The binder covers a surface of its target, a DUF1488 domain-containing protein from Bradyrhizobium, that comprises an isoleucine-rich strand, an acidic loop and the start of the following helix. Every structure and binding effect described here comes from computation rather than measurement.

Target sequence: MDGFKIKIARIEIISPNERGEDLRLAFQFESDQTSFSLPVFLNSREFDDTEVVEVARSKLYEVFRQLCDQCKVWQLSDDERRKLASINARPAS

Starting minibinder, 90 residues: MSKLEELMKELREVIKPLYELLDRMKSDKNEDIKKRLSRFAKKLDKFVDKFADDDDVDDDDEDDEDEYIERFQMYLEQLDLYSEYIKKQQ

Modelled complex:
């Protein structure tokens, strides 16, 4: 009810992607309403291991910020809800 | 025993099997990860030793104790996750 439980489920060393990222942290998010995982990729050569989790969290924050901005257009206005709920039998022509 | 002392003890108990695992790893494909994790474990082990012995730690850092607790919890989780990954590479 009060938000998400967030933990890291796995840390993996992978073949570097085109950005040279070779460290994959799988974050797990659980709430009363939903559950999902998101990977965060880091270039392990850019960060000391004592920095890795904090950097991954910072990257994840930016992902959520961008997604929140993009999903704003998915909000339904009152008019849009009425339109979807009504039987809008348009006469042909 | 304080929360911080408990975490420091737990950290050492996680590091021990990690050192043993690292000694057994094949080095060919995994040499970079072995060196990196050994360095990480040694740094944390030394940090715990220094924290426990250092009388020069400034007591006006009260807010820092909560920050240390959070940081040690994060490192414990990180070490466990690295250990799991390494075991799967065996």
């Amino acid at each position: 009810m009060d938000g998400f439980k967030i933990k890291i489920a796995r840390i993996e060393i992978i073949s570097p992607n085109e950005r040279g990222e070779d460290l994959r942290l799988a974050f797990q998010f659980e709430s009363d309403q939903t559950s999902f995982s998101l990977p965060v990729f880091l270039n392990s050569r850019e960060f000391d291991d004592t920095e890795v989790v904090e950097v991954a969290r910072s990257k994840l924050y930016e992902v959520f910020r961008q997604l929140c901005d993009q999903c704003k257009v998915w909000q339904l206005s009152d008019d849009e809800r009425r339109k979807l709920a009504s039987i809008n039998a348009r006469p042909a022509s | 025993m304080s929360k911080l002392e408990e975490l420091m003890k737990e950290l050492r108990e996680v590091i021990k099997p990690l050192y043993e695992l690292l000694d057994r790893m094949k080095s060919d494909k995994n040499e970079d990860i072995k060196k990196r994790l050994s360095r990480f474990a040694k740094k944390l082990d030394k940090f715990v030793d220094k924290f426990a012995d250092d009388d020069d730690v400034d007591d006006d850092d009260e807010d820092d104790e909560d920050e240390y607790i959070e940081r040690f919890q994060m490192y414990l989780e990180q070490l466990d996750l690295y250990s799991e990954y390494i075991k799967k590479q065996q």

Binder helices 2 and 3 face the target strand (I8 to I13), loop (D48 to E51) and helix (V52 onward). Each candidate is made from, and compared with, the parent sequence, meaning the best design so far.

Predicted affinity goes down with M to Y at position 74 and Q to V at position 78, both in helix 3. In the parent sequence, M74 rests against target V53 and E54, while Q78 hydrogen-bonds to the backbone of target D49. Valine's side chain cannot make that bond, which may matter, but the candidate has no reliable modelled placement.

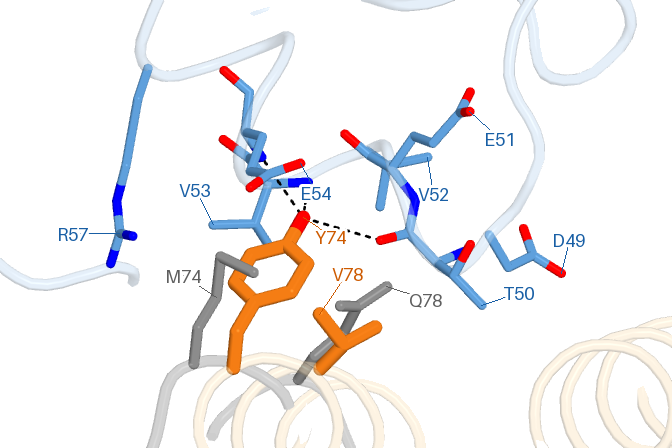
M to Y at 74 and Q to V at 78, with old side chains gray, new ones orange, and target D49 to E54 and R57 blue. Each close-up shows one of several predicted models, with close polar atoms joined by dashes; only those that persist from model to model count as bonds in the text.

Y to F at position 85, in helix 3, is likely beneficial for binding. The tyrosine lies against target E12 and I13 and hydrogen-bonds to the I13 backbone, whereas phenylalanine, lacking the hydroxyl, makes no persistent contact in this model. The contacts do not explain the gain. The replacement is carried forward.

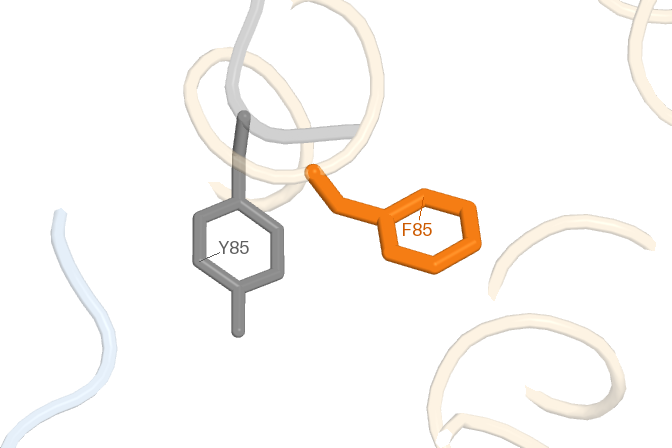
Y to F at 85, with the old binder overlaid on the new pose and no target residue near enough to draw.

Combining S to K at position 2, D to R at position 32 and M to N at position 74 gives a computed gain in affinity. Positions 2 (helix 1) and 32 (helix 2) have no lasting target contact before or after. Binder N74 stays against target V53 and E54, and its amide adds a hydrogen bond to target R57, a plausible contributor. Elsewhere, binder L44 meets target T50, and binder R71 loses its salt bridge to target E54. All three replacements are kept.

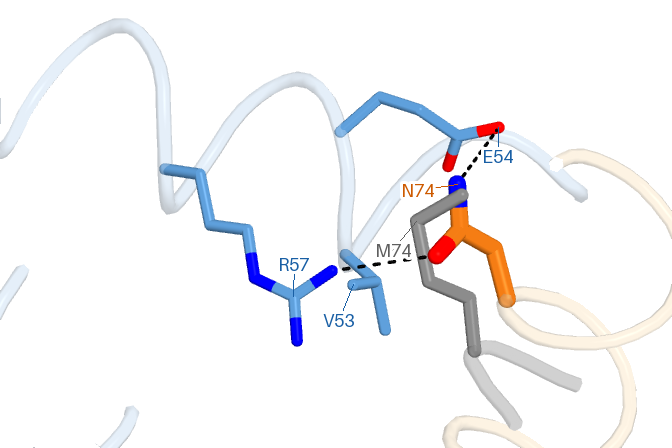
M to N at 74, beside target V53, E54 and R57.

The candidate with I to R at position 33, N to E at position 74 and Y to F at position 75 will presumably bind far more weakly than the parent sequence. The original residues touch the target at I13, the helix and T50, respectively. With no dependable pose, a new charge beside hydrophobic I13, repulsion from target E54 and the missing hydroxyl all remain possible causes.

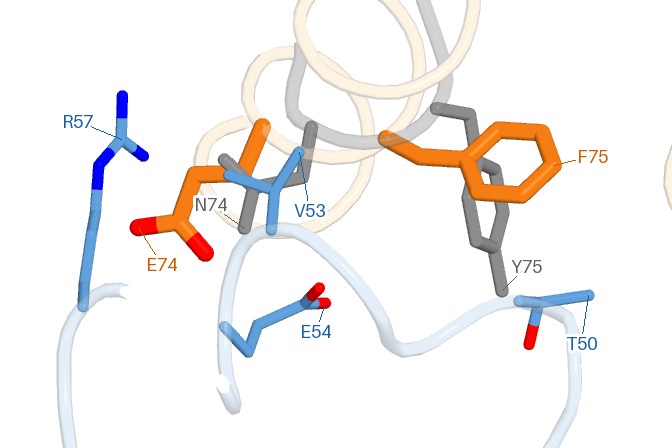
N to E at 74 and Y to F at 75, overlaid on the earlier pose, with target T50, V53, E54 and R57.

Together, R to W at position 36, Y to T at position 75 and E to I at position 77 are expected to lower affinity sharply. Binder R36 and E77 form salt bridges with target D22 and R57, respectively, which uncharged side chains cannot preserve. Threonine may also be too short to reach target T50. No convincing complex emerges.

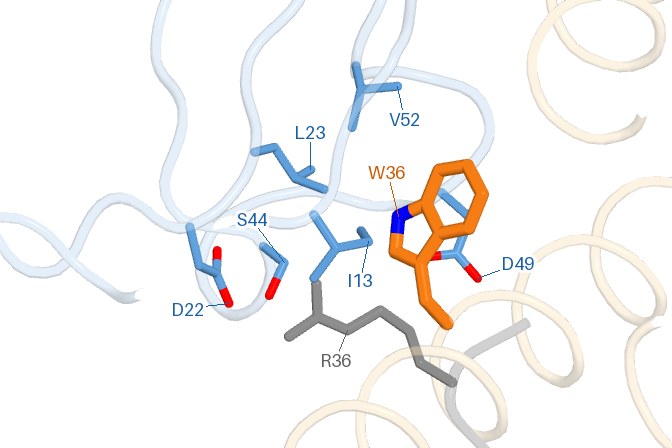
R to W at 36, among target I13, D22, L23, S44, D49 and V52.

With N to M at position 74 and Y to I at position 82, modelled binding deteriorates greatly. The binder's placement becomes uncertain. In the parent sequence, N74 bonds to target R57 and the Y82 ring covers target I11 and I13. Methionine at 74 permits a defined complex in earlier designs, so suspicion falls on losing the ring, although that replacement is not tested alone.

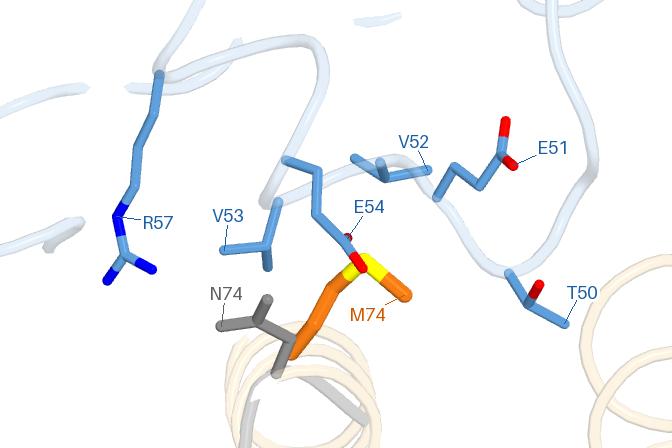
N to M at 74, overlaid on the earlier pose, with target T50 to E54 and R57.

Predicted affinity falls steeply with L to V at position 81 alone. From helix 3, leucine reaches I8, R10 and I11 on the target strand, while the valine candidate has no well-defined pose. Valine is shorter and less suited to helices, so hydrophobicity without leucine's reach or shape appears insufficient.

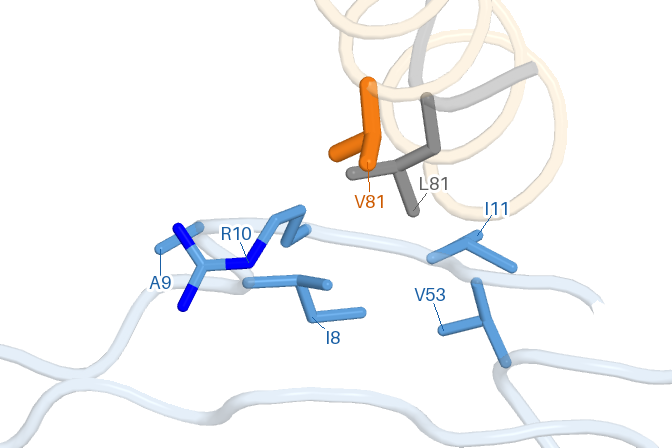
L to V at 81, facing target I8 to I11 and V53.

F to W at position 40, in helix 2, is likely to be highly detrimental to binding. Phenylalanine sits against target T50, and with tryptophan the binder cannot be placed reliably. The larger indole may not fit against the target loop.

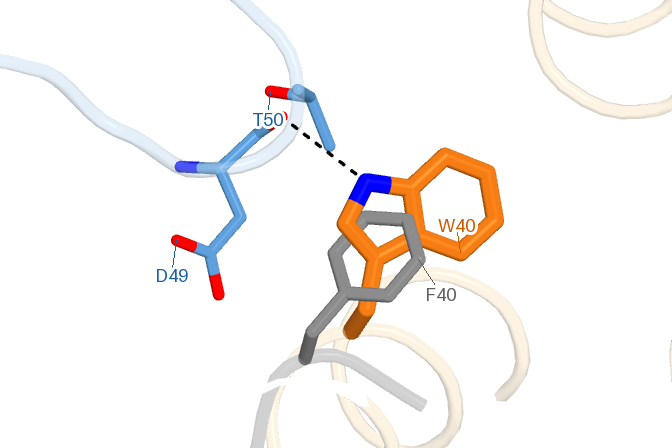
F to W at 40, next to target D49 and T50.

The combination of I to L at position 33, K to R at position 43 and E to Q at position 77 shows a large computed loss in affinity. In the parent sequence, I33 touches target I13, K43 pairs with target D48 and D49, and E77 pairs with target R57. These conservative replacements alter shape or remove a charge, and without a trustworthy pose their contributions remain unclear.

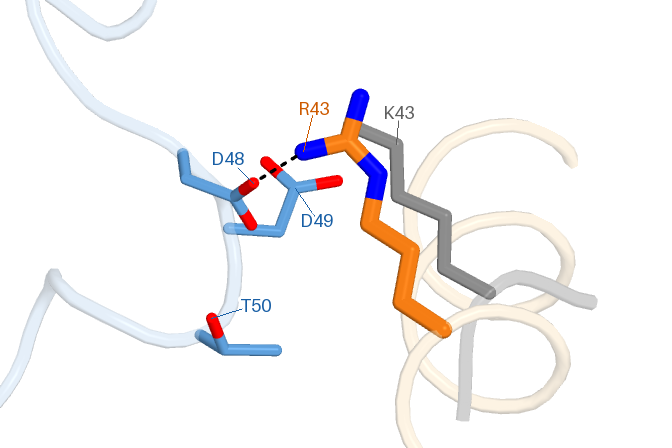
K to R at 43, near target D48, D49 and T50.

R to A at position 36 with L to Y at position 44, both in helix 2, will presumably weaken binding. Alanine touches target D49 but gives up arginine's contacts with target I13 and D22, and tyrosine loses leucine's contact with target T50. Binder K29 and R32 now engage target I13 and D22, respectively, while binder L37 leaves I13 and binder K43 leaves target D49 and T50. The rearrangement apparently fails to compensate.

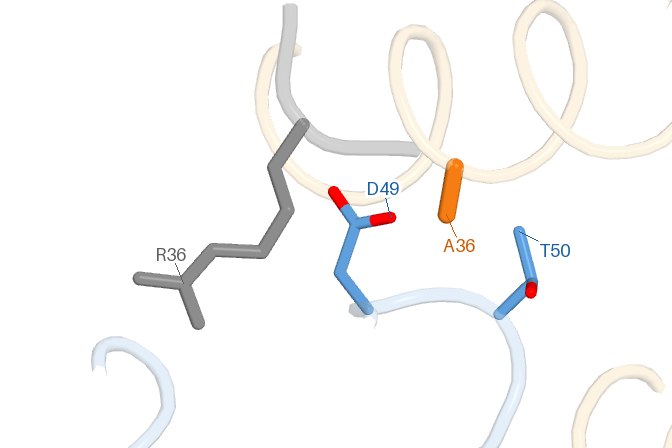
R to A at 36, with the old binder overlaid on the new pose, near target D49 and T50.

F to Y at position 40, F to Y at position 85 and K to L at position 88 are together expected to reduce affinity greatly. In the current parent sequence, F40 meets target T50, F85 lies along target I11, E12 and I13, and K88 only grazes target R10. Burying new hydroxyls could be costly, consistent with the earlier result at 85, but no reliable complex is available to support this.

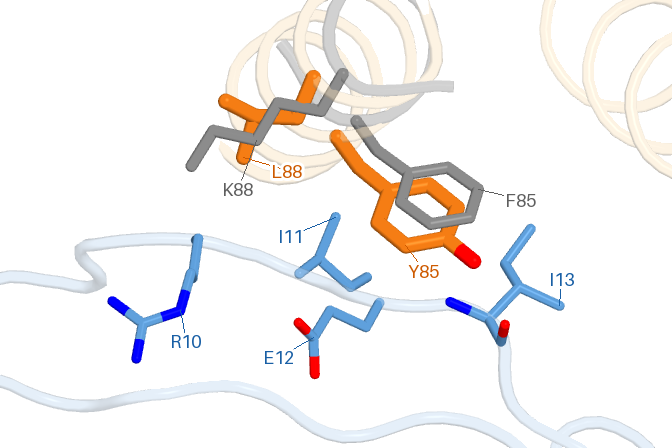
F to Y at 85 and K to L at 88, overlaid on the earlier pose, with target R10 to I13.

For R to K at position 36 with F to R at position 47, both in helix 2, predicted binding improves. Lysine retains the contact with target I13 and the salt bridge to target D22, and adds a hydrogen bond to target S44. Where phenylalanine has no stable target partner, binder R47 forms a salt bridge with target D48 and both touches and hydrogen-bonds to target T50. Added positive charge plausibly suits this acidic loop, though either replacement may contribute. Both enter the parent sequence.

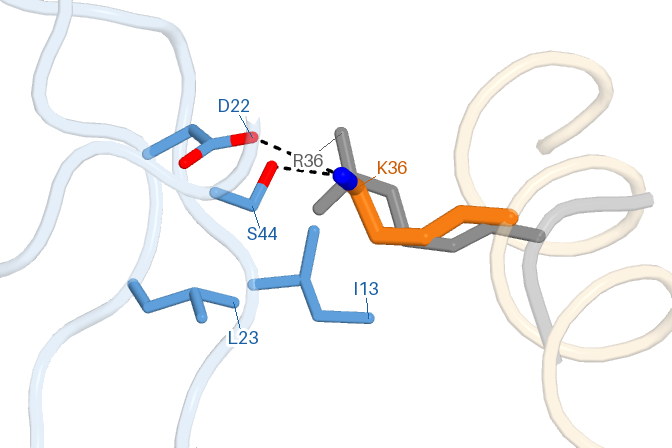
R to K at 36, among target I13, D22, L23 and S44.

Predicted affinity stays about the same with D to N at position 61 and Q to E at position 73. Neither site, in a binder loop and helix 3 respectively, engages the target consistently before or after, which probably explains the tolerance. The parent sequence is retained.

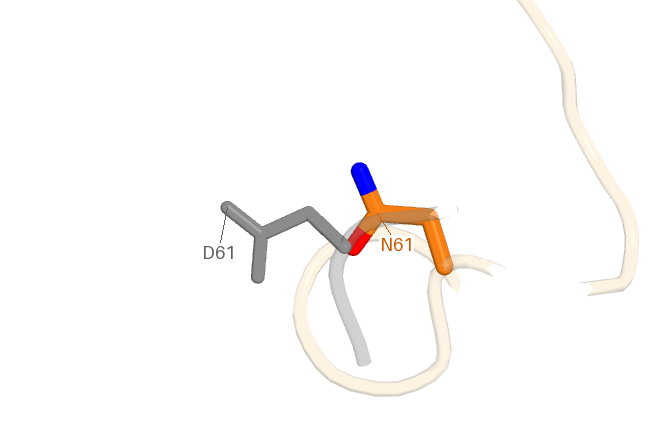
D to N at 61, with no target residue near enough to draw.

K to R at position 43 with F to W at position 85 is likely detrimental to binding. Arginine keeps lysine's contacts with target D48 and T50 and adds a salt bridge to target D49, while tryptophan covers target I11 to I13 as phenylalanine does. Both side chains are bulkier, but the contacts leave the loss unexplained.

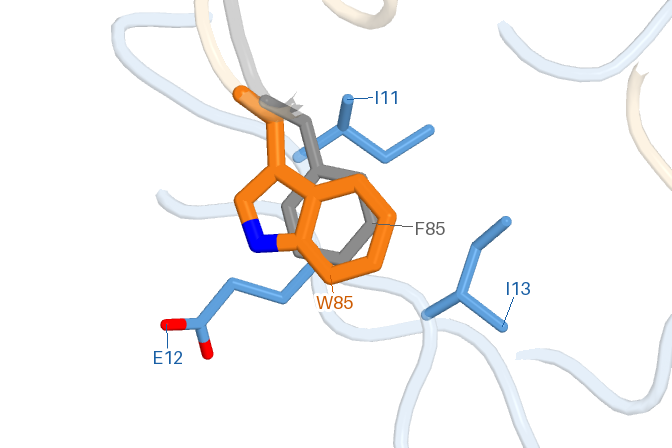
F to W at 85, against target I11, E12 and I13.

M to I at position 8, K to R at position 43 and Y to K at position 75 produce a large computed loss in affinity. Binder M8, in helix 1, has no regular target contact, whereas binder K43 and Y75 both lean on target T50. Exchanging the ring for a flexible, charged chain may undermine that packing, although the candidate's pose is unresolved.

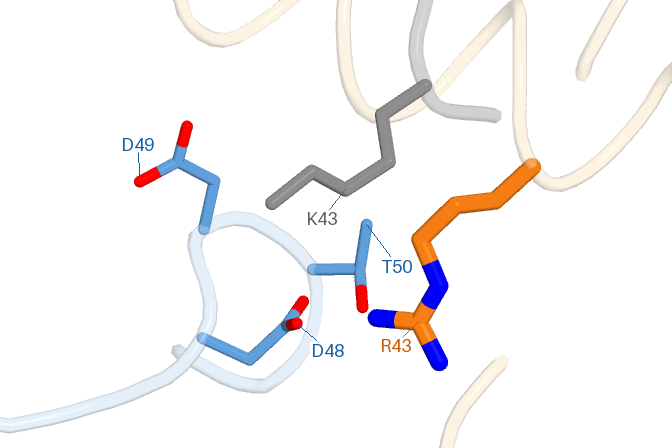
K to R at 43, overlaid on the earlier pose, with target D48, D49 and T50.

The candidate with R to K at position 71 and Q to L at position 78 will presumably bind on par with the parent sequence. Leucine still touches target V52 but loses glutamine's contact with target T50 and its hydrogen bonds to the target backbone at D49 and V52. Binder E77 also leaves target V53. A new salt bridge from binder K71 to target E51 may offset these losses. Neither replacement is kept.

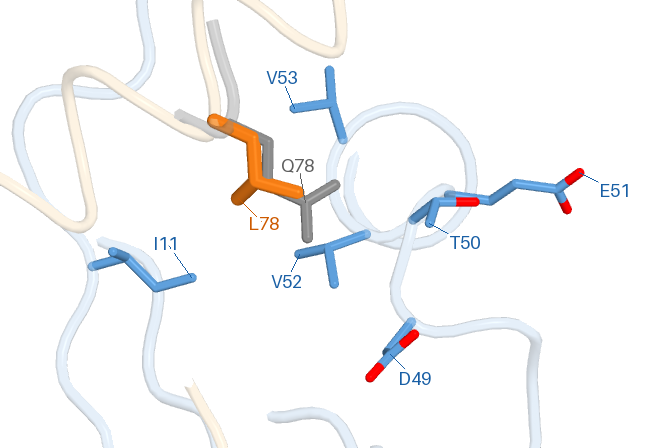
Q to L at 78, with target I11 and D49 to V53.

L to I at position 11, K to R at position 43 and Y to K at position 75 are expected to lower affinity severely. Binder L11, in helix 1, makes no sustained target contact, and the complex is again poorly defined. The recurrence of this outcome with the same replacements at 43 and 75 suggests disruption around target T50, without separating the two.

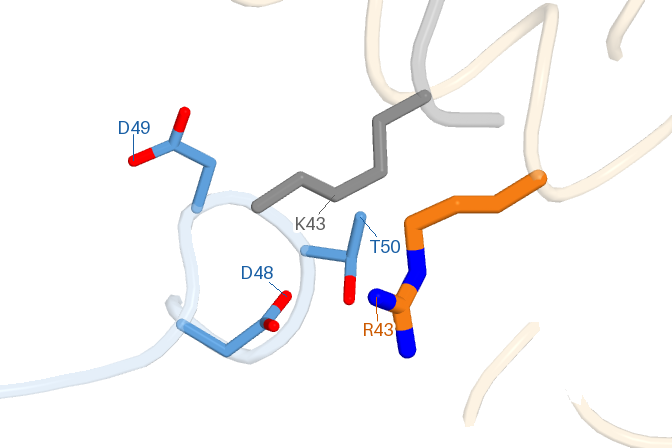
K to R at 43, superimposed on the earlier pose beside target D48, D49 and T50.

With L to F at position 37, in helix 2, modelled binding deteriorates greatly. Leucine rests on target I13, while phenylalanine finds no stable target contact. Binder R32 also loses its hydrogen bond to the backbone of target I14, and binder N74 disengages from target E54, suggesting that the larger ring shifts how both helices sit.

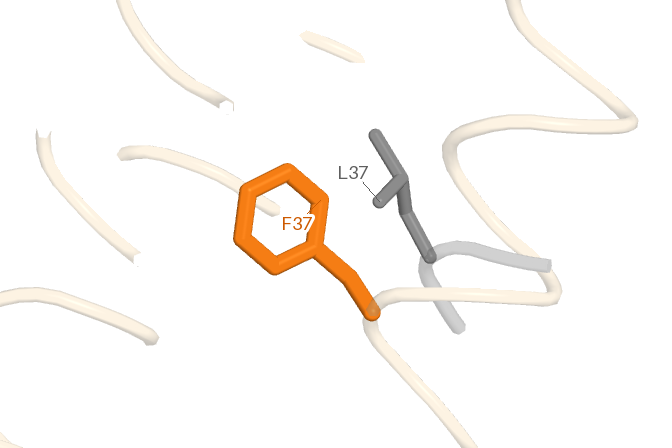
L to F at 37, with the old binder overlaid on the new pose and no target residue near enough to draw.

The best design overall carries K2, R32, K36, R47, N74 and F85. It is predicted to bind far better than the starting design, with a confidently modelled interface.

Final sequence: MKKLEELMKELREVIKPLYELLDRMKSDKNERIKKKLSRFAKKLDKRVDKFADDDDVDDDDEDDEDEYIERFQNYLEQLDLYSEFIKKQQ

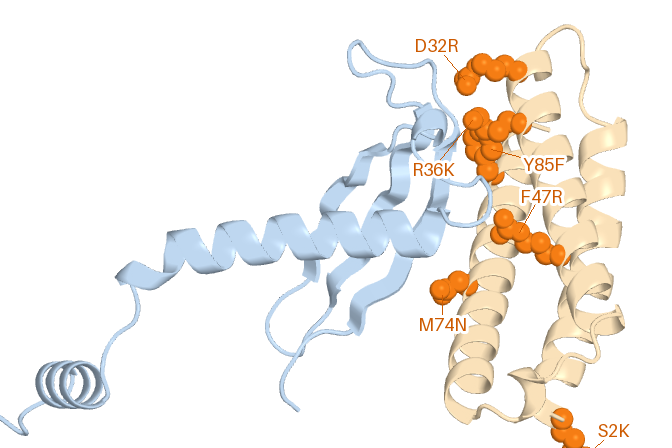
The whole final complex, with the target pale blue, the binder pale orange and side chains that differ from the start as orange spheres.

Along the target strand, the predictions favor closely fitted hydrophobic side chains: binder I33 and L37 on target I13, and binder L81, Y82 and F85 across target I8 to I13. Single replacements support leucine over phenylalanine at 37, leucine over valine at 81, and phenylalanine over tyrosine at 85.

Around target T50, they favor the aromatic rings of binder F40 and Y75, with basic residues nearby: binder R39, K43 and R47 toward target D48 and D49, and binder R32 and K36 toward target D22. At the target helix, polar N74 and acidic E77 of the binder complement target R57. Binder Q78 bonds to the target backbone, though leucine is tolerated there alongside K71. Most of these preferences rest on modelled contacts and combined replacements, so they are less certain.

The predictions argue against enlarging binder positions 37 and 40 or shortening 81. More tentatively, they disfavor replacing I33, either tyrosine at 75 or 82, or the acid at 77, and placing arginine at 43, since every candidate carrying one of these replacements is computed to bind more weakly.